# A nanobody against a CSD domain-containing protein

The target was a CSD domain-containing protein.

Target sequence: MQQGTVKWFNAKKGYGFISDAEGNDVFVHFSALNMDGFKELKDGESVEFEVVQGEKGPQAANVNRIS

Starting nanobody, numbered sequentially along the chain: EVQLVESGGGVVQPGGSLRLSCAASGFTSGTLQDYWYRQAAGIERELIASIARGGIANYVDSVKGRFTISRDNSENTMYLQMNSLRAEDTGLYYCAKALLEPAPEYPGKLTITEVWGQGTLVTVSS

Computed backbone of the complex, before any changes:
């Protein structure tokens, strides 16, 4: 697990990007979020996550809020 | 390259039903989400339903229980079944698709491309 900050997440559209510790943008789809109910993130939130190889390239997995 | 064409709009009485279709051509395997939006006169376009690549559907409260989004991958076609229509459902209905693609200028990075249809008009009037 690594830590990052939500760059932006559009809850209605179901996707966004996380900035990792190096400032790189990592794609996140709502299906990668570990939470009950409506899966969403807030811009600027701190999260922990894994990077996995998706069909088109690296993306976030097992995303948890930490702040 | 990807094009979307809506069909199935028309005039219907309150309480009636319509089924909208969104046919895709030039389709790529990068689809993340398919969407239905609507726009009433003088109002910004609003997202009303979405369906994820894995089949999870989401709806805004105003249509939940009345509208059903679905997809036929063998036909590259998405649908919106609209039941129990109300006058406030009148508007121009658009389909949209979010595609995940490699960023051409930044190897190893991803970008999102959104593609829109032209809209199909739904009028709910007695």
């Amino acid at each position: 697990m690594q830590q990052g900050t939500v760059k932006w997440f559009n809850a209605k559209k179901g996707y966004g990007f996380i900035s990792d510790a190096e400032g790189n943008d990592v794609f996140v789809h709502f299906s990668a979020l570990n939470m009950d109910g409506f899966k969403e993130l807030k811009d600027g939130e701190s999260v922990e996550f894994e990077v996995v190889q998706g069909e088109k390239g690296p993306q976030a997995a097992n995303v948890n809020r930490i702040s | 390259e990807v094009q979307l064409v809506e069909s199935g709009g028309g005039v219907v009485q309150p309480g009636g039903s319509l089924r909208l279709s969104c046919a895709a051509s030039g389709f790529t395997s990068g689809t993340l989400q398919d969407y239905w939006y609507r726009q009433a006169a003088g109002i910004e376009r609003e997202l009303i339903a979405s369906i994820a690549r894995g089949g999870i559907a989401n709806y805004v409260d105003s249509v939940k229980g009345r509208f059903t989004i679905s997809r036929d991958n063998s036909e590259n076609t998405m649908y919106l079944q609209m039941n129990s229509l109300r006058a406030e459902d009148t508007g121009l209905y658009y389909c949209a698709k979010a595609l995940l693609e490699p960023a051409p200028e930044y190897p190893g990075k991803l970008t999102i491309t959104e593609v829109w249809g032209q809209g199909t008009l739904v009028t709910v009037s007695s």

All structures and outcomes here were computed, so they are predictions of binding rather than measurements.

## The aromatic strands and the F30 helix

The first variant combined L32I in CDR1 with N58R in CDR2 and scored far above the starting nanobody, becoming the running best. The starting design had no reliably predicted binding position. Now the binder's I32 lay against the target's Y15 and F27, while its R58 rested on the target's F30 and F38 and hydrogen-bonded to the backbone of A11 and K39. Arginine can lie along aromatic rings and reach carbonyls beyond the range of asparagine, although the gain could not be assigned to either mutation alone.

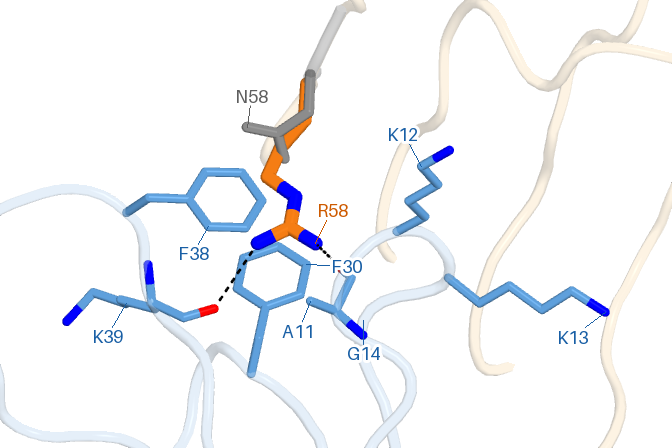
N58R is shown near the target's A11, F30, F38 and K39, with the old side chain gray, the new one orange and target residues blue. Each close-up shows one of several predicted models, with close polar atoms joined by dashes; only those that persist from model to model count as bonds in the text.

R53W and G54N in CDR2, with L110Y in CDR3, scored above the running best and were kept. The binder's R53 had only grazed the target's Q59, whereas tryptophan spread over F27, H29 and Q59. Its new neighbor N54 added a hydrogen bond to the target's S31. At binder position 110, leucine had touched the target's K56 and G57; tyrosine covered F17, D25, G57 and P58, with a hydrogen bond from its backbone to D25. Any of these additions could have helped.

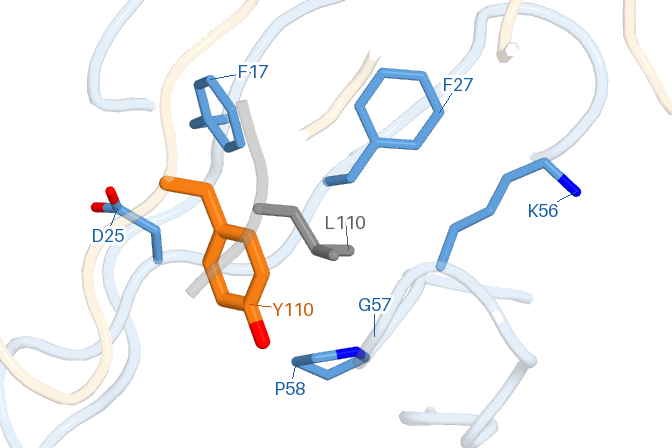
L110Y is shown among the target's F17, D25, K56, G57 and P58.

A variant carrying I32V, Q33M, R58E and Y110S scored far below the running best. In CDR1, methionine gave up glutamine's hydrogen bonds to the target's K13 backbone and H29. The binder's E58 still touched the target's F30 but lost F38 and the backbone bonds, which in the running best went to A11 and K12. A carboxylate cannot donate to carbonyls as arginine does. The binder's S110 kept its backbone bond to the target's D25 but no longer reached G57 or P58.

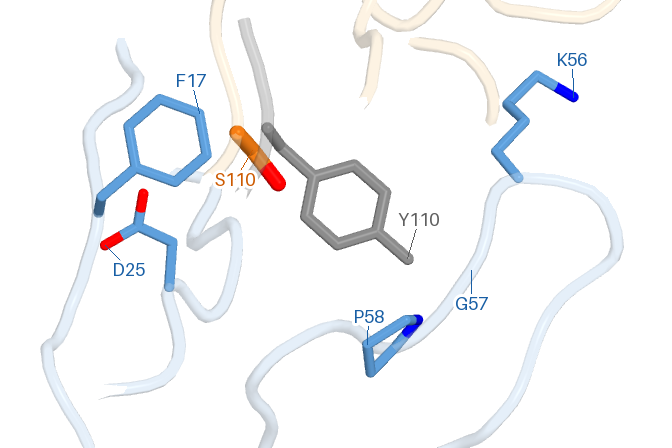
Y110S is shown beside the target's F17, D25, G57 and P58.

Q33M and R58E, this time with I56V in CDR2 and Y110T, also fell far below the running best. The nanobody could not be placed with confidence, so its new contacts were unknown. The mutations removed the hydrogen-bonding side chains of the binder's Q33 and R58 along with the ring of Y110, which probably weakened several parts of the interface at once.

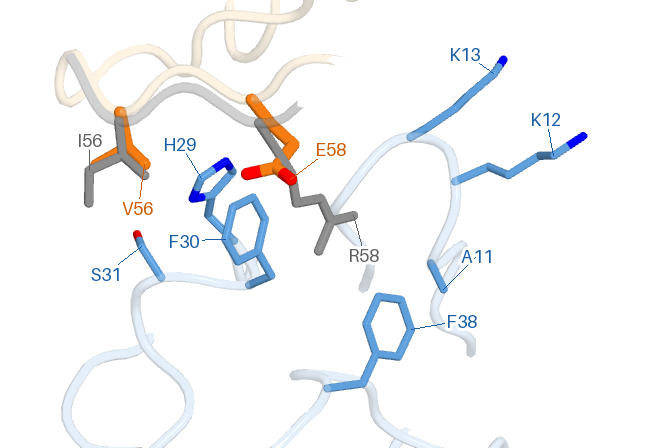
R58E and I56V are shown with the target's A11, K12, F30, S31 and F38.

## Around the target's Y15 and H29

Q33E and D34N in CDR1, together with I56V and the CDR3 mutation T111S, scored above the running best and were carried forward. The binder's E33 kept a hydrogen bond to the target's H29 and lay against Y15. It lost the bond to the target's K13 backbone, which the binder's Y35 took up in place of its own bond to Y15. Valine, like isoleucine before it, touched the target's F30. The binder's N34 had no lasting contact and its S111 only brushed the target's F17, so the contacts offered no clear cause for the gain.

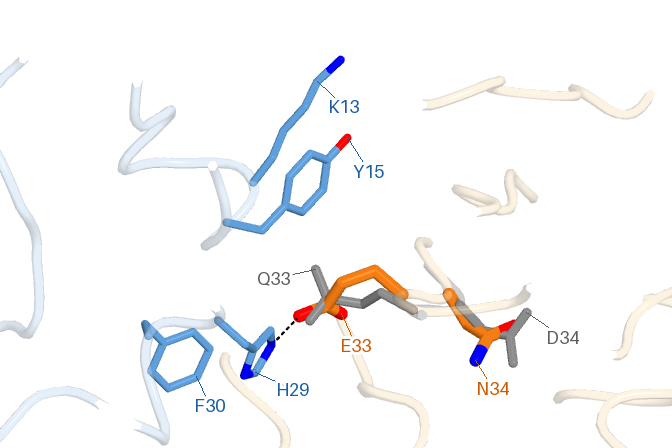
Q33E and D34N are shown near the target's K13, Y15, H29 and F30.

Pairing E33F with R58E put the score far below the running best. Phenylalanine still lay against the target's Y15 and H29 but could not make glutamate's hydrogen bond, and the binder's Y35 lost hold of the target's K13. The binder's E58 retained only a glancing contact with the target's F30. Either set of losses might have explained the drop.

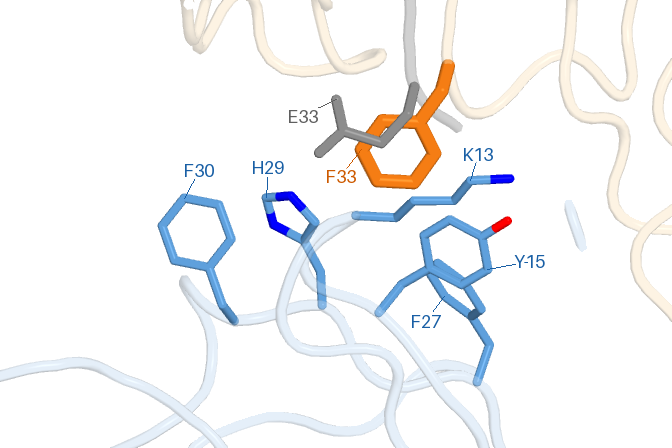
E33F is shown beside the target's K13, Y15 and H29.

## CDR3 and the surface from W8 to F27

With N54T and Y110H, the nanobody scored below the running best. Threonine lost asparagine's hydrogen bond to the target's S31. Histidine, smaller and more polar than tyrosine, touched only the target's P58, and the backbone bond between the binder's G108 and the target's D25 disappeared. This stretch of CDR3 seemed to sit less snugly, even with a ring still present.

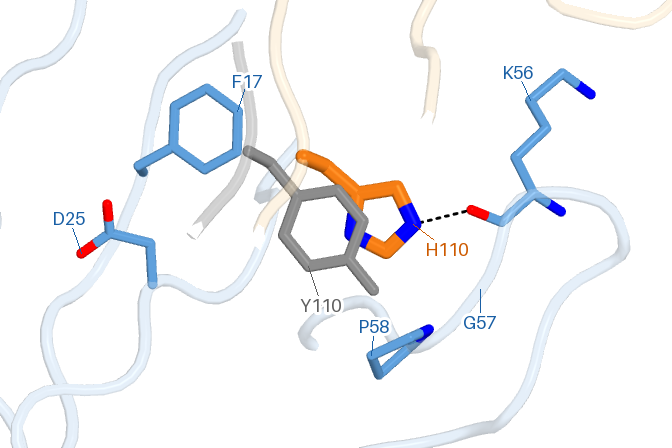
Y110H is shown with the target's F17, D25, G57 and P58.

The CDR3 mutations P107A and I112L likewise scored below the running best. Proline and alanine both merely skimmed the target's N24. The binder's I112 had fitted against the target's W8, Y15 and F17, and leucine no longer reached F17. Side-chain branching may have mattered among those rings, though losing proline could also have loosened the loop.

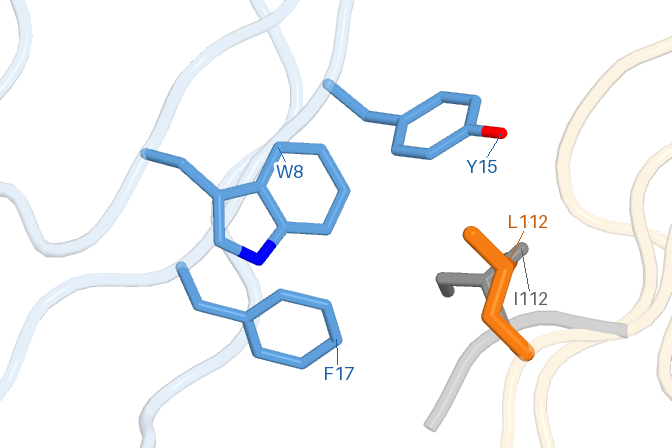
I112L is shown against the target's W8, Y15 and F17.

I32V with W53T scored about level with the running best and was not adopted. Valine kept contact with the target's F27 but lost Y15 and K56, and threonine retained none of tryptophan's contacts with the target's F27, H29 and K56. The binder's I112 gained contact with the target's F27, perhaps compensating in part. The contacts did not fully explain the unchanged score, but tryptophan appeared dispensable here despite its broad footprint.

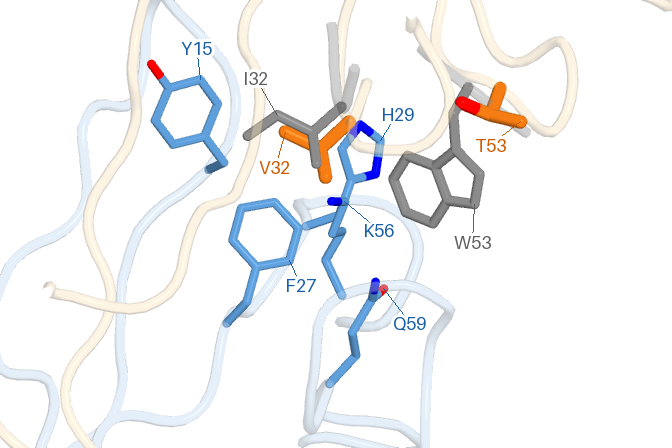
I32V and W53T are shown near the target's Y15, F27, H29 and K56.

T31E in CDR1 and A98F in CDR3 scored far below the running best, and no dependable complex was predicted. The binder's T31 had only grazed the target's K56, while its small A98 sat directly against the target's Y15. A phenyl ring may not have fitted where a methyl group had, although this mutation was not tested alone.

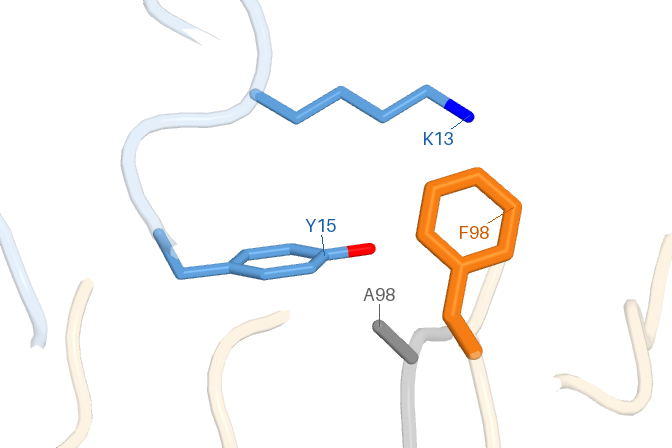
A98F is shown near the target's K13 and Y15, with the variant laid onto the earlier design's pose.

Restoring starting residues through N54G, R58N and Y110L sent the score far below the running best. As at the outset, the binding position was uncertain. These reversions removed the side chains that had bonded to the target's S31, bridged its A11–K12 loop to F30 and F38, and covered F17 and P58. The binder's I32 was still present and evidently could not secure the modelled complex without them.

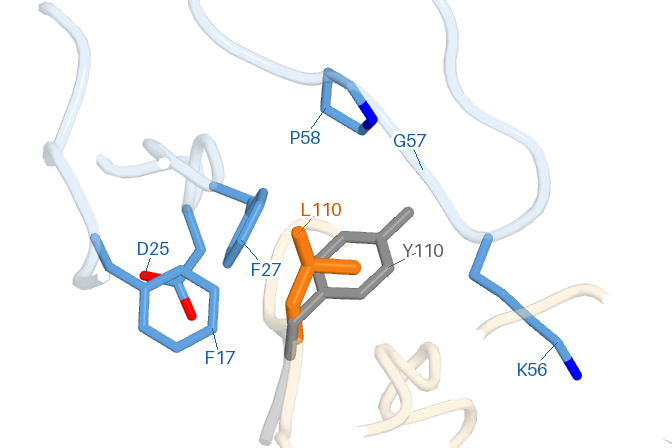
Y110L is shown among the target's F17, D25, G57 and P58.

A98Y and K109N, both in CDR3, scored far below the running best and gave no trustworthy placement. The binder's K109 had hydrogen-bonded to the target's G23 backbone while lying near the like charge of K7. Any relief of that repulsion was outweighed. As with phenylalanine, a large ring at binder position 98 plausibly crowded the target's Y15, but losing lysine may have contributed.

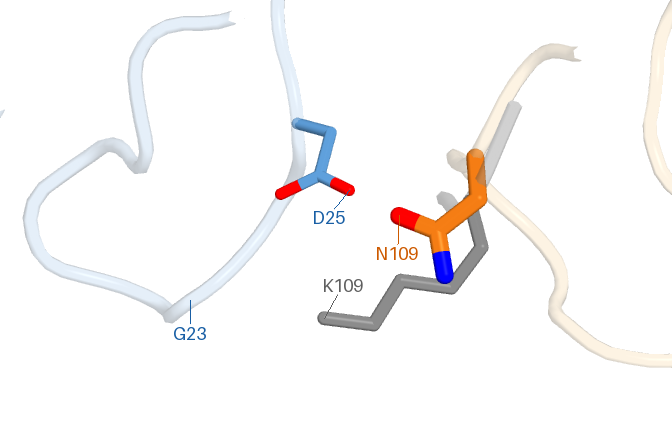
K109N is shown beside the target's G23 and D25.

## The H29 region and the K56 loop

The combination of E33F, W53Y and R58N came in far below the running best. Phenylalanine again lacked the hydrogen bond to the target's H29. The binder's Y53 bonded to the target's Q59 instead of covering F27, H29 and K56, and its N58 reached only the target's F30. Since removing tryptophan had been tolerated earlier, the other two mutations were the likelier causes.

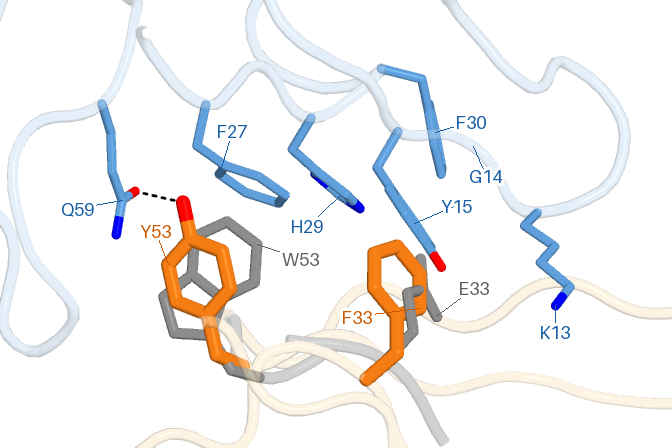
E33F and W53Y are shown with the target's Y15, F27, H29 and Q59.

S29D and G30S in CDR1, A57I in CDR2 and E101R in CDR3 together scored above the running best and were retained. Binder positions 29 and 30 only brushed the target's K56 before and after, and binder positions 57 and 101 had no persistent contact. Aspartate near that lysine might have offered some charge attraction. The contacts themselves did not explain the gain, and the binder's E114 even lost a hydrogen bond to the target's Y15.

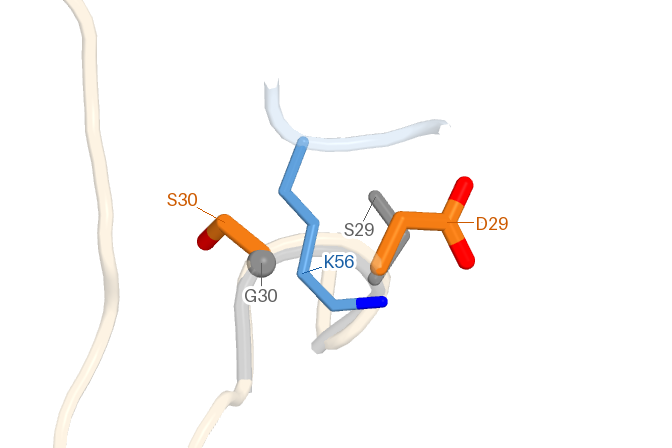
S29D and G30S are shown near the target's K56.

A variant with S30Y, W53D, K109T and I112L scored far below this new running best and could not be positioned reliably. Aspartate put a charge where tryptophan had covered the target's F27, possibly a greater burden than the neutral threonine tried earlier. The variant also removed the lysine that bonded to the target's G23 and reshaped the side chain lying on W8, Y15, F17 and F27. These effects could not be separated from that of the added bulk in CDR1.

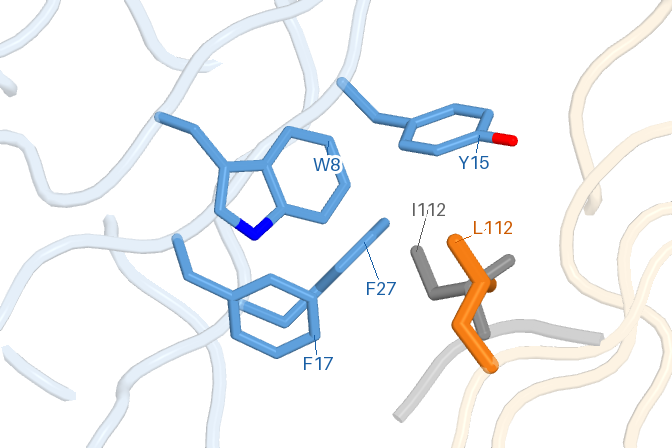
I112L is shown with the target's W8, Y15, F17 and F27.

## The central rings and their polar rim

E33F and R58N, now joined by K109R, scored far below the running best. Phenylalanine touched the target's Y15 and H29 without a hydrogen bond, and asparagine scarcely reached F30. The binder's R109 stayed near the target's positive K7 but lost the bond to G23. As in every variant containing E33F, the binder's I32 left the target's Y15 and its Y35 lost the bond to the target's K13. This suggested local crowding, though each of those variants also lacked the binder's R58.

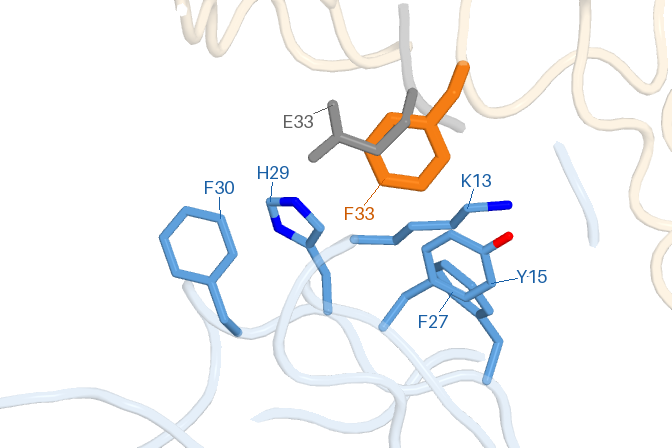
E33F is shown among the target's K13, Y15, F27 and H29.

Introducing I32Y and the CDR3 mutation G108H gave a score far below the running best. Tyrosine kept contact with the target's F27 and K56 but exchanged Y15 for Q59, while the binder's W53 came off the target's F27. Histidine lost glycine's backbone-to-backbone bond with the target's D25 and only grazed N24. Glycine permits backbone shapes that other residues resist, so both sites may have been poorly suited to bulk.

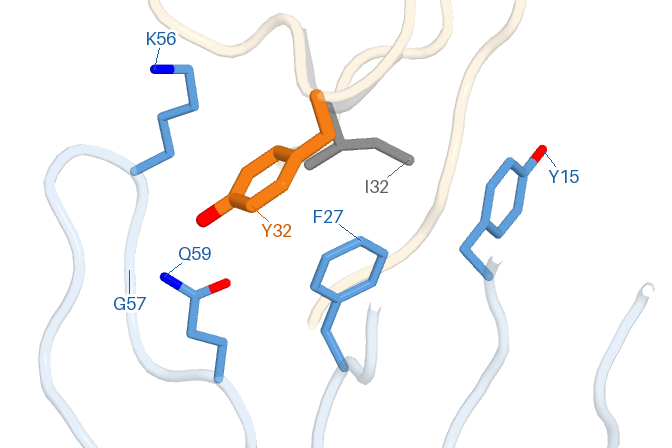
I32Y is shown beside the target's Y15, F27, K56 and Q59.

D29S, I32V, R58K and Y110S scored below the running best. The binder's S29 gained a backbone hydrogen bond to the target's K56, but valine lost the target's Y15, and the serine replacing tyrosine lost G57 and P58. Lysine preserved arginine's charge yet touched only the target's F30. Arginine's flat, hydrogen-bonding end therefore seemed to offer something beyond charge.

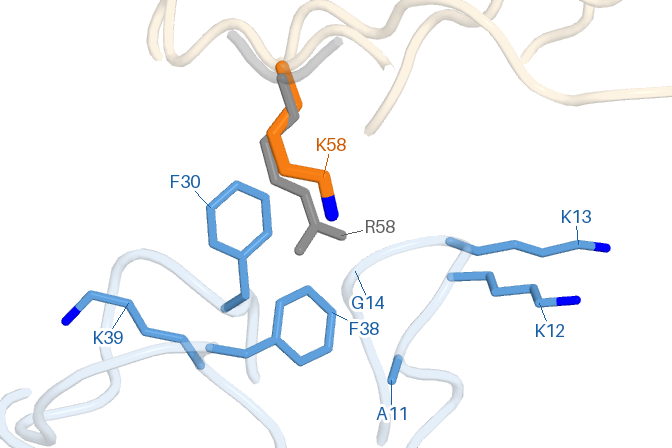
R58K is shown with the target's A11, K12, F30 and F38.

E33M with Y110S also scored below the running best. Methionine lay on the target's Y15 and gave up glutamate's hydrogen bond to H29. Serine again kept the backbone bond to the target's D25 and the contact with F17, but left G57 and P58 uncovered. The lost hydrogen bond, the reduced packing or both probably accounted for the decline.

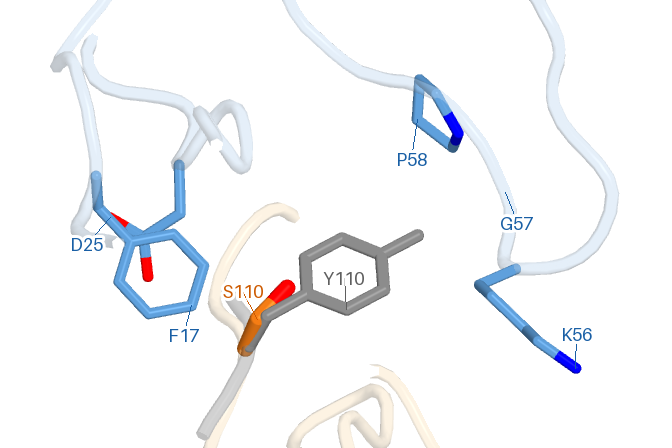
Y110S is shown near the target's F17, D25, G57 and P58.

## The interface as a whole

The best design overall was the variant that added S29D, G30S, A57I and E101R, and it scored far above the start, with a confidently predicted interface. Relative to the starting sequence, it also carried L32I, Q33E, D34N, R53W, G54N, I56V, N58R, L110Y and T111S.

Final sequence: EVQLVESGGGVVQPGGSLRLSCAASGFTDSTIENYWYRQAAGIERELIASIAWNGVIRYVDSVKGRFTISRDNSENTMYLQMNSLRAEDTGLYYCAKALLRPAPEYPGKYSITEVWGQGTLVTVSS

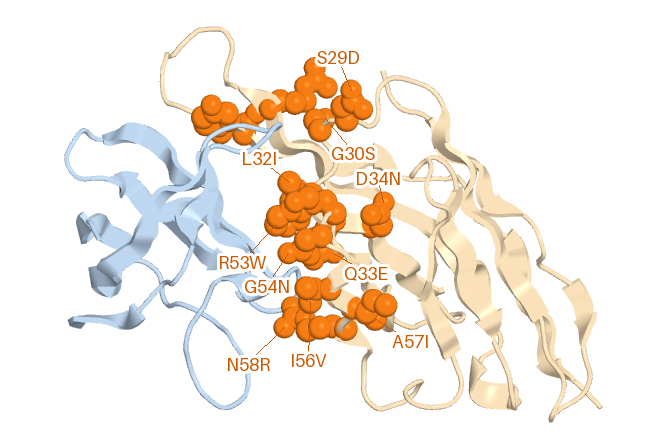
The whole final complex is shown with the target pale blue, the binder pale orange and side chains that differ from the start as orange spheres.

The predictions favored a binder that covered the target's exposed W8, Y15, F17 and F27 with aliphatic side chains, supplied here by I32, A98, L100 and I112. Around that core, they favored arginine at binder position 58, spanning the target's F30, F38 and nearby loop backbone, and tyrosine at binder position 110, reaching from the target's F17 to P58. Hydrogen bonds completed the rim: the binder's E33, Y35, N54, G108 and K109 engaged the target's H29, K13, S31, D25 and G23, respectively. The binder's E114 added a salt bridge to the target's K13.

Because mutations always came in groups, these preferences remained inferences. The predictions disfavored variants that replaced the binder's R58 or Y110, even with similar residues, swapped I112 for leucine, or put a nonpolar side chain at position 33. They also disfavored those with bulky rings at binder positions 32, 98 or 108. Binder position 53 was more forgiving, accepting a small neutral residue as well as tryptophan.